Side-chain swaps in a minibinder against a DUF1492 domain-containing protein

The target is a DUF1492 domain-containing protein, with the sequence: MIPIHTLSIMRNEFRAYKSLIKERDKLIEEYETPLKSLKNELLEVEGKLSQIKSPGKSDGLGGFVQDSVDKYNHLIAKKDELKNAVDNYIKEYGNDSFEEELEFWNVRIETVEYYLDHMDALDRKFIEDFYYNLPKHQCMERYNITNIKSLYRKADNILKNLLEKQ

The starting minibinder has the sequence: EELEPLNPPEIIEDFFDRARKGLRYLQRRAERSGGANAEENQQLLQNLFAVLQPRFNQIMPDIRAGGPASLARYKRPKRR

Here is the predicted structure of the unmutated complex.
């Protein structure tokens, strides 16, 4: 026996499914974009450092040994600064806050996907059309349903049967 | 991303770890609002519990069956 409260909540989760995915993808992008920017700057500095194999060595074109050392030391300091920025970003935004919110969205998304995967093909197609793909009047036409309450009842019965199977 | 399979104790641990993370998010959300969004936070908590119960109900039969087919879906990203 399925409590009415449980069916109502799961109906809302199915209705929200696409927006749950948008919220998760937005969270991931908001976290990863600044981090990628810092990591790319670090890679650029590391690349420049690898081009300076012998700090203080003159190339014979009038360059000064001290200028080469000063450039090398500046790049080393920048590298250390960027490494610290990456570490601080991960510490501040990554391990607790990001992962906790990510799991909140993922648990809900994965539950809808679990039920979709456990529908037979015809029920899954109907549910996808009803919640995501079609306006309700087009869904009624496709499935030859003339009463909109019957359309909603068909969706609810599919969910109800899945929940009772647990 | 590369996935690793989970054994039954790890499957149970992973479920509760993920549930705890979701609950801690809601706790932080409530603390940040100072109680201002109590109705919304209560609804989100109910939604989280409503989705967690059927996942747990599926995990226990799969562990009880214990074969490679019943456990194949329980994977997590490799750490490091």
């Amino acid at each position: 026996m399925i409590p009415i409260h449980t069916l109502s909540i799961m109906r809302n989760e199915f209705r929200a499914y696409k927006s749950l995915i948008k919220e998760r993808d937005k969270l991931i992008e908001e976290y990863e974009t600044p981090l990628k920017s810092l990591k790319n700057e670090l890679l650029e500095v590391e690349g420049k450092l690898s081009q300076i194999k012998s700090p203080g060595k003159s190339d014979g074109l009038g360059g000064f040994v001290q200028d080469s050392v000063d450039k090398y030391n500046h790049l080393i300091a920048k590298k250390d600064e960027l490494k610290n920025a990456v570490d601080n970003y991960i510490k501040e935004y990554g391990n607790d806050s990001f992962e906790e919110e990510l799991e909140f969205w993922n648990v809900r998304i994965e539950t809808v996907e679990y039920y979709l995967d456990h529908m037979d093909a015809l029920d899954r197609k109907f549910i996808e059309d009803f919640y995501y793909n079609l306006p309700k009047h087009q869904c009624m036409e496709r499935y030859n349903i003339t009463n909109i309450k019957s359309l909603y009842r068909k969706a609810d019965n599919i969910l109800k049967n899945l929940l009772e199977k647990q | 991303e590369e996935l690793e399979p989970l054994n039954p104790p790890e499957i149970i641990e992973d479920f509760f770890d993920r549930a705890r993370k979701g609950l801690r998010y809601l706790q932080r959300r409530a603390e940040r609002s100072g109680g201002a969004n109590a109705e919304e936070n209560q609804q989100l908590l109910q939604n989280l519990f409503a989705v967690l119960q059927p996942r747990f109900n599926q995990i226990m039969p799969d562990i009880r069956a214990g074969g490679p087919a019943s456990l194949a879906r329980y994977k997590r990203p490799k750490r490091r």

Every structure and binding outcome described here is predicted by computation, not measured.

1. The first step gives the binder glutamate in place of Arg18, methionine in place of Lys21 and glutamate in place of Arg55. The predicted effect is strongly negative. On the binder's first helix, Arg18 normally forms salt bridges with target Glu103 and Glu110, and Lys21 with Glu99; Arg55, on the second helix, lies near target Glu110. The variant cannot be placed reliably. Repulsion from this acidic surface is a likely cause, though no single swap can be blamed, and the start remains the running best.

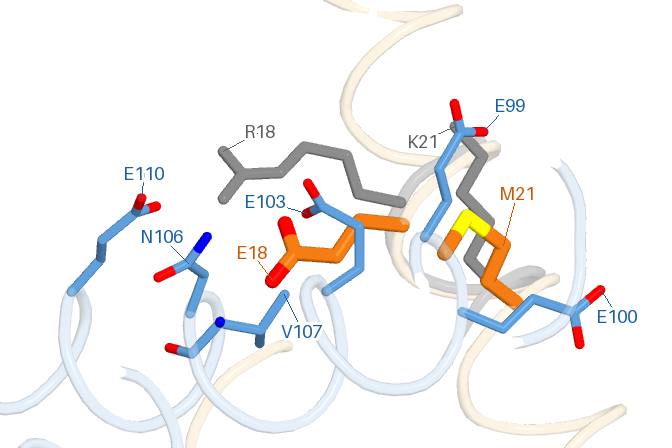
Methionine in place of Lys21 and glutamate in place of Arg18 are overlaid on the earlier pose near target Glu99, Glu103 and Glu110, with old side chains gray, new ones orange and target residues blue. The close-ups each come from a single predicted structure, whose polar contacts are dashed; some don't hold up in repeat predictions, and the text doesn't count them.

2. Asparagine in place of Lys21, made alone, has a strongly negative predicted effect. The binder's lysine pairs with target Glu99 and lies against Glu100 and Glu103, whereas the variant has no dependable binding position. Short, neutral asparagine probably supplies neither the reach nor the charge that suits these glutamates.

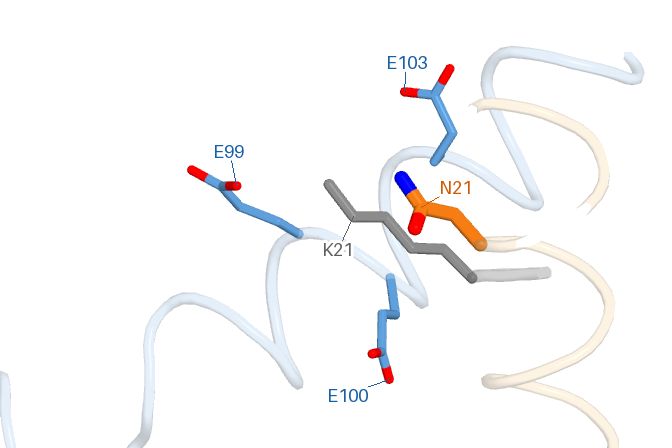
Asparagine in place of Lys21 is shown with target Glu99, Glu100 and Glu103.

3. With valine in place of Leu44, arginine in place of Gln46 and serine in place of Asn57, the predicted effect is negative. These second-helix positions only graze the target. Valine stays near target Phe104 but loses leucine's slight contact with Arg108, while the other swaps still brush target Ile9 and Gln166. Binder Arg55 even gains a hydrogen bond to the backbone of target Val107, so the contacts do not readily explain the decline.

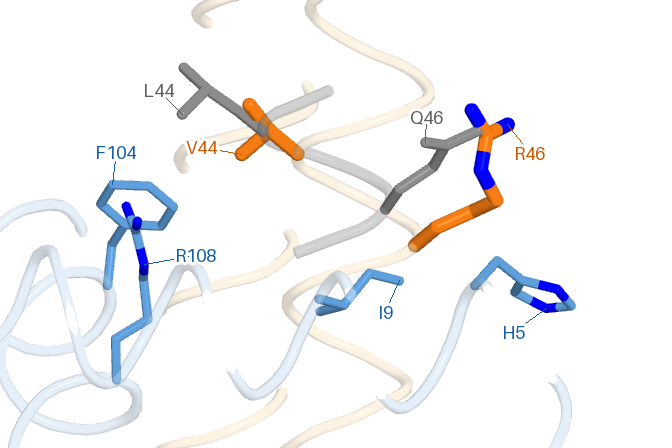
Valine in place of Leu44 and arginine in place of Gln46 appear with target His5, Ile9, Phe104 and Arg108.

4. This step combines lysine in place of Tyr25, phenylalanine in place of Leu26 and tyrosine in place of Gln58, and its predicted effect is strongly negative. In the running best, Tyr25 and Leu26 rest against target Phe104, and binder Gln58 hydrogen-bonds to target Tyr114. No trustworthy complex emerges for the variant. Losing the ring at position 25 may matter, as may added bulk at the other sites.

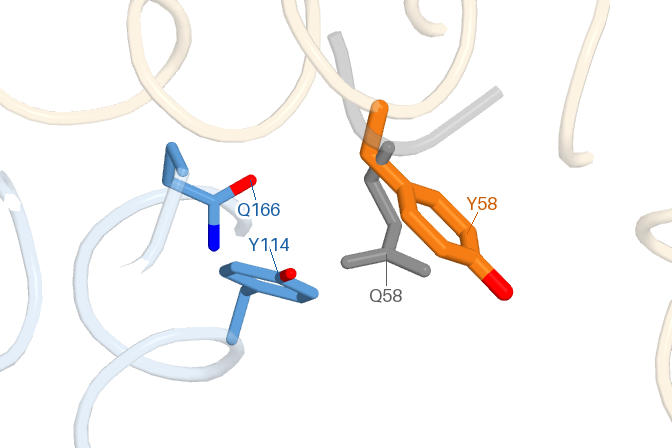
Tyrosine in place of Gln58 is overlaid on the earlier pose beside target Tyr114 and Gln166.

5. Serine in place of Leu48, threonine in place of Val51 and methionine in place of Arg55 together have a large negative predicted effect. Binder Val51 originally sits against target Glu13 and Thr111, while the leucine and arginine each skim target Val107. The variant's placement is uncertain. Hydroxyl groups at positions 48 and 51 plausibly make this face of the second helix more costly to bury.

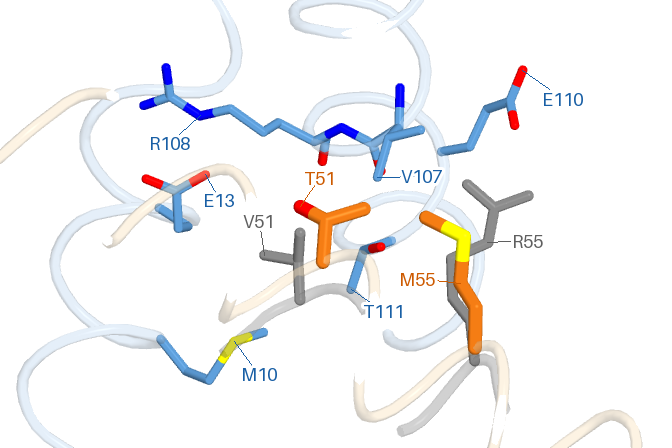
Threonine in place of Val51 and methionine in place of Arg55 are superimposed on the earlier pose near target Glu13, Val107, Glu110 and Thr111.

6. For proline in place of Arg24, the predicted effect is strongly negative. The arginine leans on target Glu100, and the variant finds no convincing position on the target. Proline lacks the backbone amide hydrogen that a helix uses, so it may distort the first helix as well as removing a complementary charge.

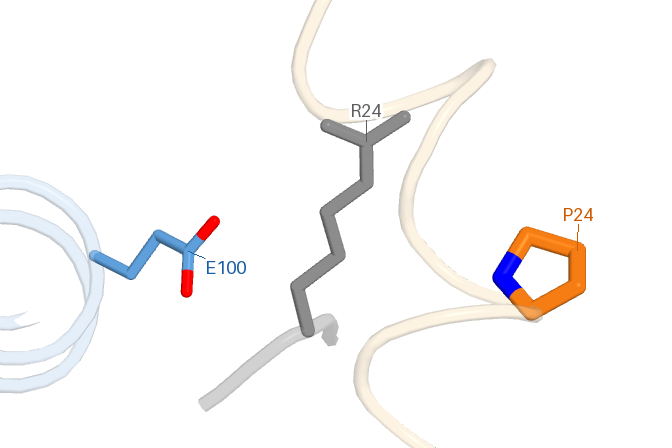
Proline in place of Arg24 is overlaid on the earlier pose next to target Glu100.

7. The binder takes tryptophan in place of Tyr25, tyrosine in place of Gln46 and leucine in place of Gln58. The predicted effect is about neutral, leaving the start as the running best. Tryptophan covers target Glu100, Glu101 and Phe104 just as Tyr25 does, suggesting that another aromatic ring can serve here. Binder Tyr46 settles against target Ile9, and the leucine extends beyond target Tyr114 to Tyr115 and His118, but the wider contact brings no net predicted gain.

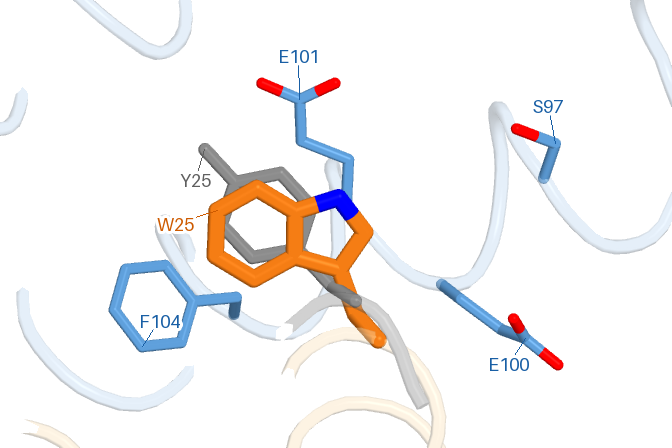
Tryptophan in place of Tyr25 is shown among target Ser97, Glu100, Glu101 and Phe104.

8. Phenylalanine in place of Leu48 has a strongly positive predicted effect, and the variant becomes the running best. Where leucine only skims target Phe104 and Val107, the ring lies firmly against both and reaches Arg108. The larger, flat side chain appears to fill a mostly nonpolar space between the binder's second helix and the target, outweighing the lost contact between binder Leu52 and target Val107.

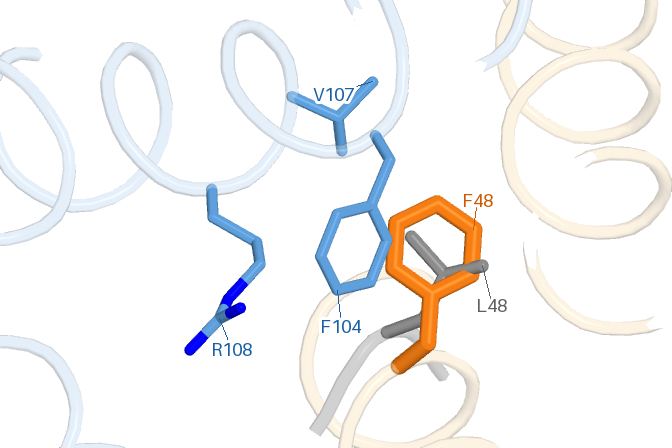
Phenylalanine in place of Leu48 is shown with target Phe104, Val107 and Arg108.

9. With alanine in place of Pro61, the predicted effect is essentially neutral. Neither residue keeps contact with the target from this second-helix site, which probably explains the indifference. The running best retains proline.

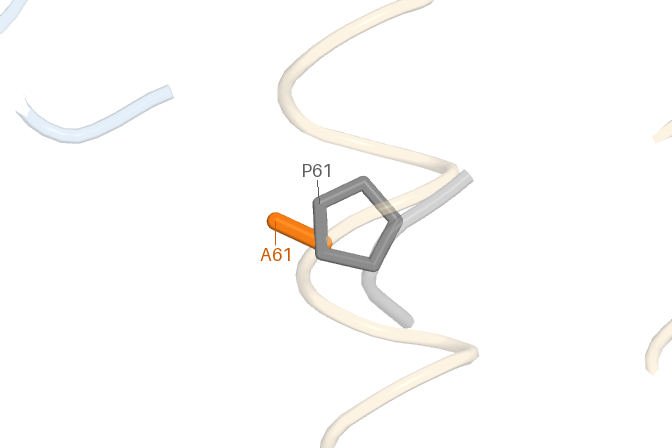
Alanine in place of Pro61 is shown with no target residue near enough to draw.

10. This step brings isoleucine in place of Phe48, glutamate in place of Pro54 and methionine in place of Arg73, with a strongly negative predicted effect. The swaps remove the ring facing target Phe104, the proline against target Tyr115 and a loop arginine resting on target Tyr114. No reliable complex is obtained. Branched isoleucine may fill the ring's space poorly, and glutamate may put a charge in nonpolar surroundings, but their shares cannot be separated.

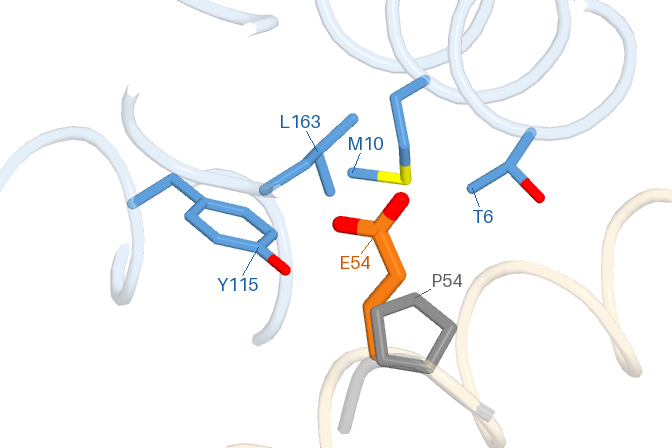
Glutamate in place of Pro54 is overlaid on the earlier pose among target Thr6, Met10, Tyr115 and Leu163.

11. The predicted effect of lysine in place of Phe48 is strongly negative. Without the ring against target Phe104, Val107 and Arg108, the binder cannot be positioned with confidence. Although glutamates lie nearby, this patch seems to want a broad hydrophobic group, and target Arg108 may repel the lysine.

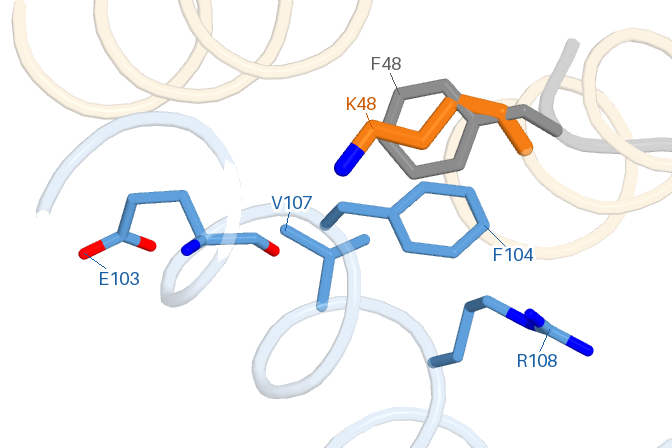
Lysine in place of Phe48 is superimposed on the earlier pose near target Glu103, Phe104, Val107 and Arg108.

12. Tyrosine in place of Lys21 gives a negative predicted effect. The ring lies along target Glu99, Glu100 and Glu103 but cannot reproduce the salt bridge to Glu99, and a new bridge from binder Arg24 to target Glu100 does not compensate. Taken with the asparagine result, this suggests that position 21 benefits from charge as well as reach.

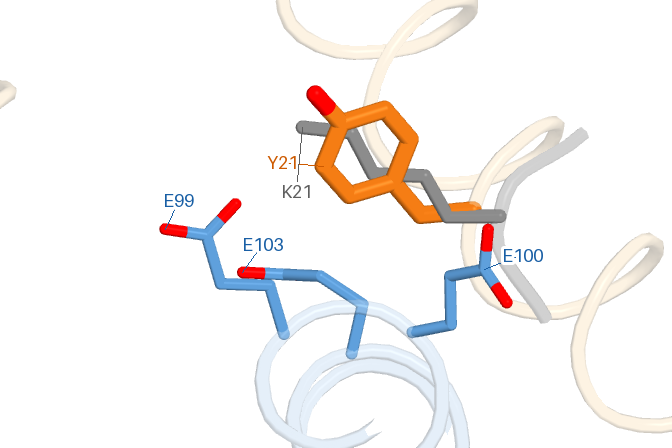
Tyrosine in place of Lys21 appears beside target Glu99, Glu100 and Glu103.

13. When the binder carries threonine in place of Ala50, glutamine in place of Arg55 and alanine in place of Asp62, the predicted effect is negative. Threonine adds target Thr6 to the existing contact with Ile9. Glutamine trades a salt bridge with target Glu110 for a hydrogen bond to Thr111, and binder position 62 loses its light touch on target Tyr114. The missing salt bridge is a plausible cause, though it is not tested alone.

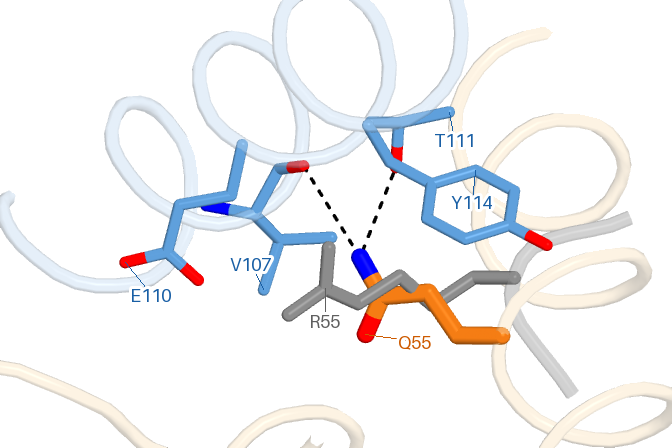
Glutamine in place of Arg55 is shown with target Val107, Glu110, Thr111 and Tyr114.

14. Proline in place of Leu26, serine in place of Phe48 and lysine in place of Arg73 produce a large negative predicted effect. Proline still meets target Phe104, though it may strain the first helix. Serine and lysine make no lasting target contact, and binder Gln58 also leaves target Tyr114. The result fits a need for nonpolar bulk at position 48, without isolating it.

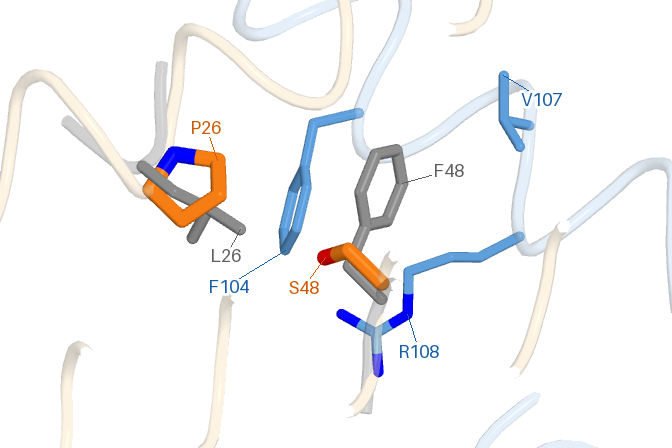
Serine in place of Phe48 and proline in place of Leu26 appear with target Phe104, Val107 and Arg108.

15. For aspartate in place of Asn47, threonine in place of Ala50 and isoleucine in place of Val51, the predicted effect is roughly neutral. Aspartate sits more closely on target Ile9, threonine again adds target Thr6, and isoleucine gains target Met10 while giving up Thr111. This stretch of the second helix seems to tolerate modest changes of shape, but none of the swaps is carried forward from this step.

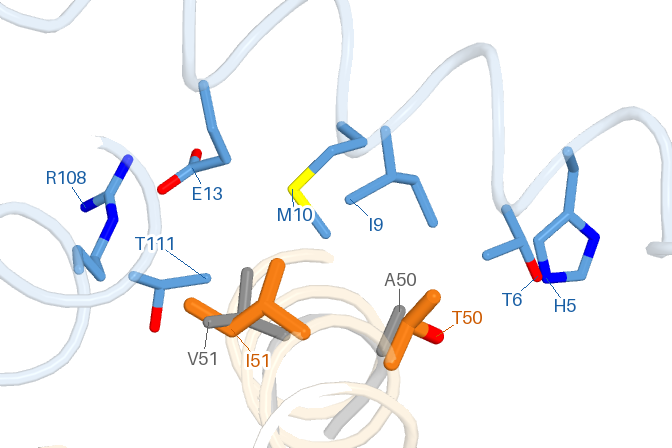
Isoleucine in place of Val51 and threonine in place of Ala50 are shown near target Thr6, Ile9, Met10, Glu13 and Arg108.

16. The swaps here are histidine in place of Arg18, tryptophan in place of Tyr25 and tryptophan in place of Gln58. Their predicted effect is strongly negative. Histidine hydrogen-bonds to target Glu103 but loses the salt bridges to Glu103 and Glu110. Binder Trp58 moves off target Tyr114 toward Tyr115, His118, Leu162 and Gln166. Since binder Trp25 keeps its contacts and is tolerated in step 7, suspicion falls on the lost charge at position 18, the bulk at 58, or both.

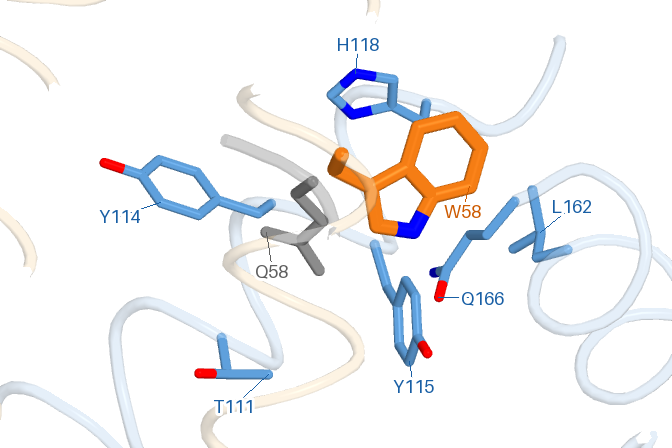
Tryptophan in place of Gln58 is shown among target Tyr114, Tyr115, His118, Leu162 and Gln166.

17. With asparagine in place of Tyr25, the predicted effect is strongly negative. Asparagine still meets target Glu100, Glu101 and Phe104, but the binder shifts: its Arg28 reaches target Ser97, and its Arg55 loses the salt bridge to target Glu110. A large ring at position 25 probably sets the seating of the binder in a way that a small amide cannot.

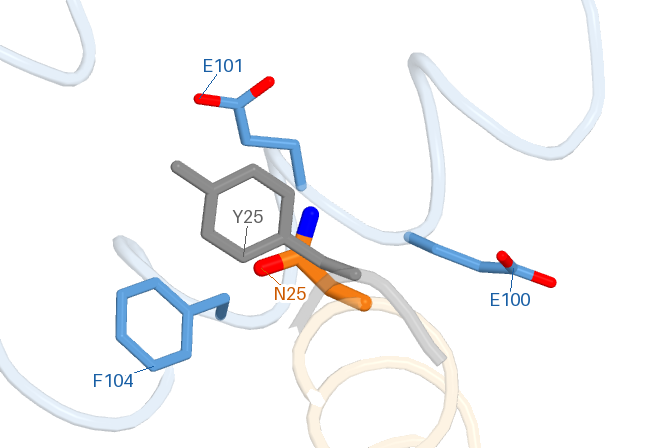
Asparagine in place of Tyr25 appears with target Glu100, Glu101 and Phe104.

18. Leucine in place of Phe49, threonine in place of Ala50 and isoleucine in place of Pro54 have a strongly positive predicted effect, and all three enter the running best. Whereas proline rests only on target Tyr115, isoleucine also reaches Thr6, Met10, Thr111 and Leu163, and it may make the second helix more regular. Threonine contacts target Thr6 and Ile9, binder position 49 stays clear of the target, and binder Asp62 gains a hydrogen bond to target Tyr114. Isoleucine seems the likeliest contributor, since the same threonine accompanies no gain in steps 13 and 15, but no variant isolates it.

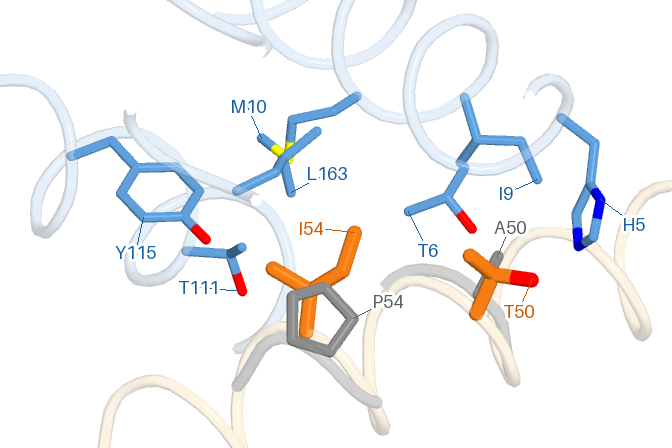
Isoleucine in place of Pro54 and threonine in place of Ala50 are shown with target Thr6, Ile9, Met10, Thr111, Tyr115 and Leu163.

The best design overall is that of step 18, which differs from the start by carrying Phe48, Leu49, Thr50 and Ile54. It ranks far above the start, and its interface is predicted with confidence.

Its sequence is: EELEPLNPPEIIEDFFDRARKGLRYLQRRAERSGGANAEENQQLLQNFLTVLQIRFNQIMPDIRAGGPASLARYKRPKRR

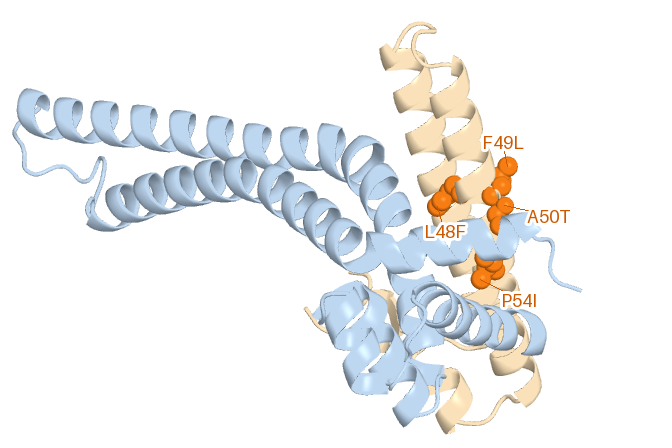
The whole final complex is shown with the target pale blue, the binder pale orange and the side chains that differ from the start as orange spheres.

The predictions favor a binder that meets the target's acidic surface with long, positively charged side chains. Binder Arg18, Lys21, Arg24, Arg28 and Arg55 form salt bridges across target Glu99, Glu100, Glu103 and Glu110, and the evidence for charge is most direct at position 21.

Beside these charges, the predictions favor aromatic rings at binder positions 25 and 48, both against target Phe104, with the phenylalanine at 48 also covering target Val107 and Arg108. A branched hydrophobic residue at binder position 54 appears to suit the patch formed by target Met10, Tyr115 and Leu163, although that inference rests on a combined step. Binder Thr50 and Val51 extend the interface toward target Ile9 and Glu13, while binder Gln58, Asp62 and Arg73 gather around target Tyr114.

The predictions weigh against removing the basic side chains that face the glutamates, replacing either ring with a small polar or charged residue, and introducing proline into the first helix. Added contact alone does not ensure better predicted binding: what they favor is a side chain whose charge and shape match the patch it faces.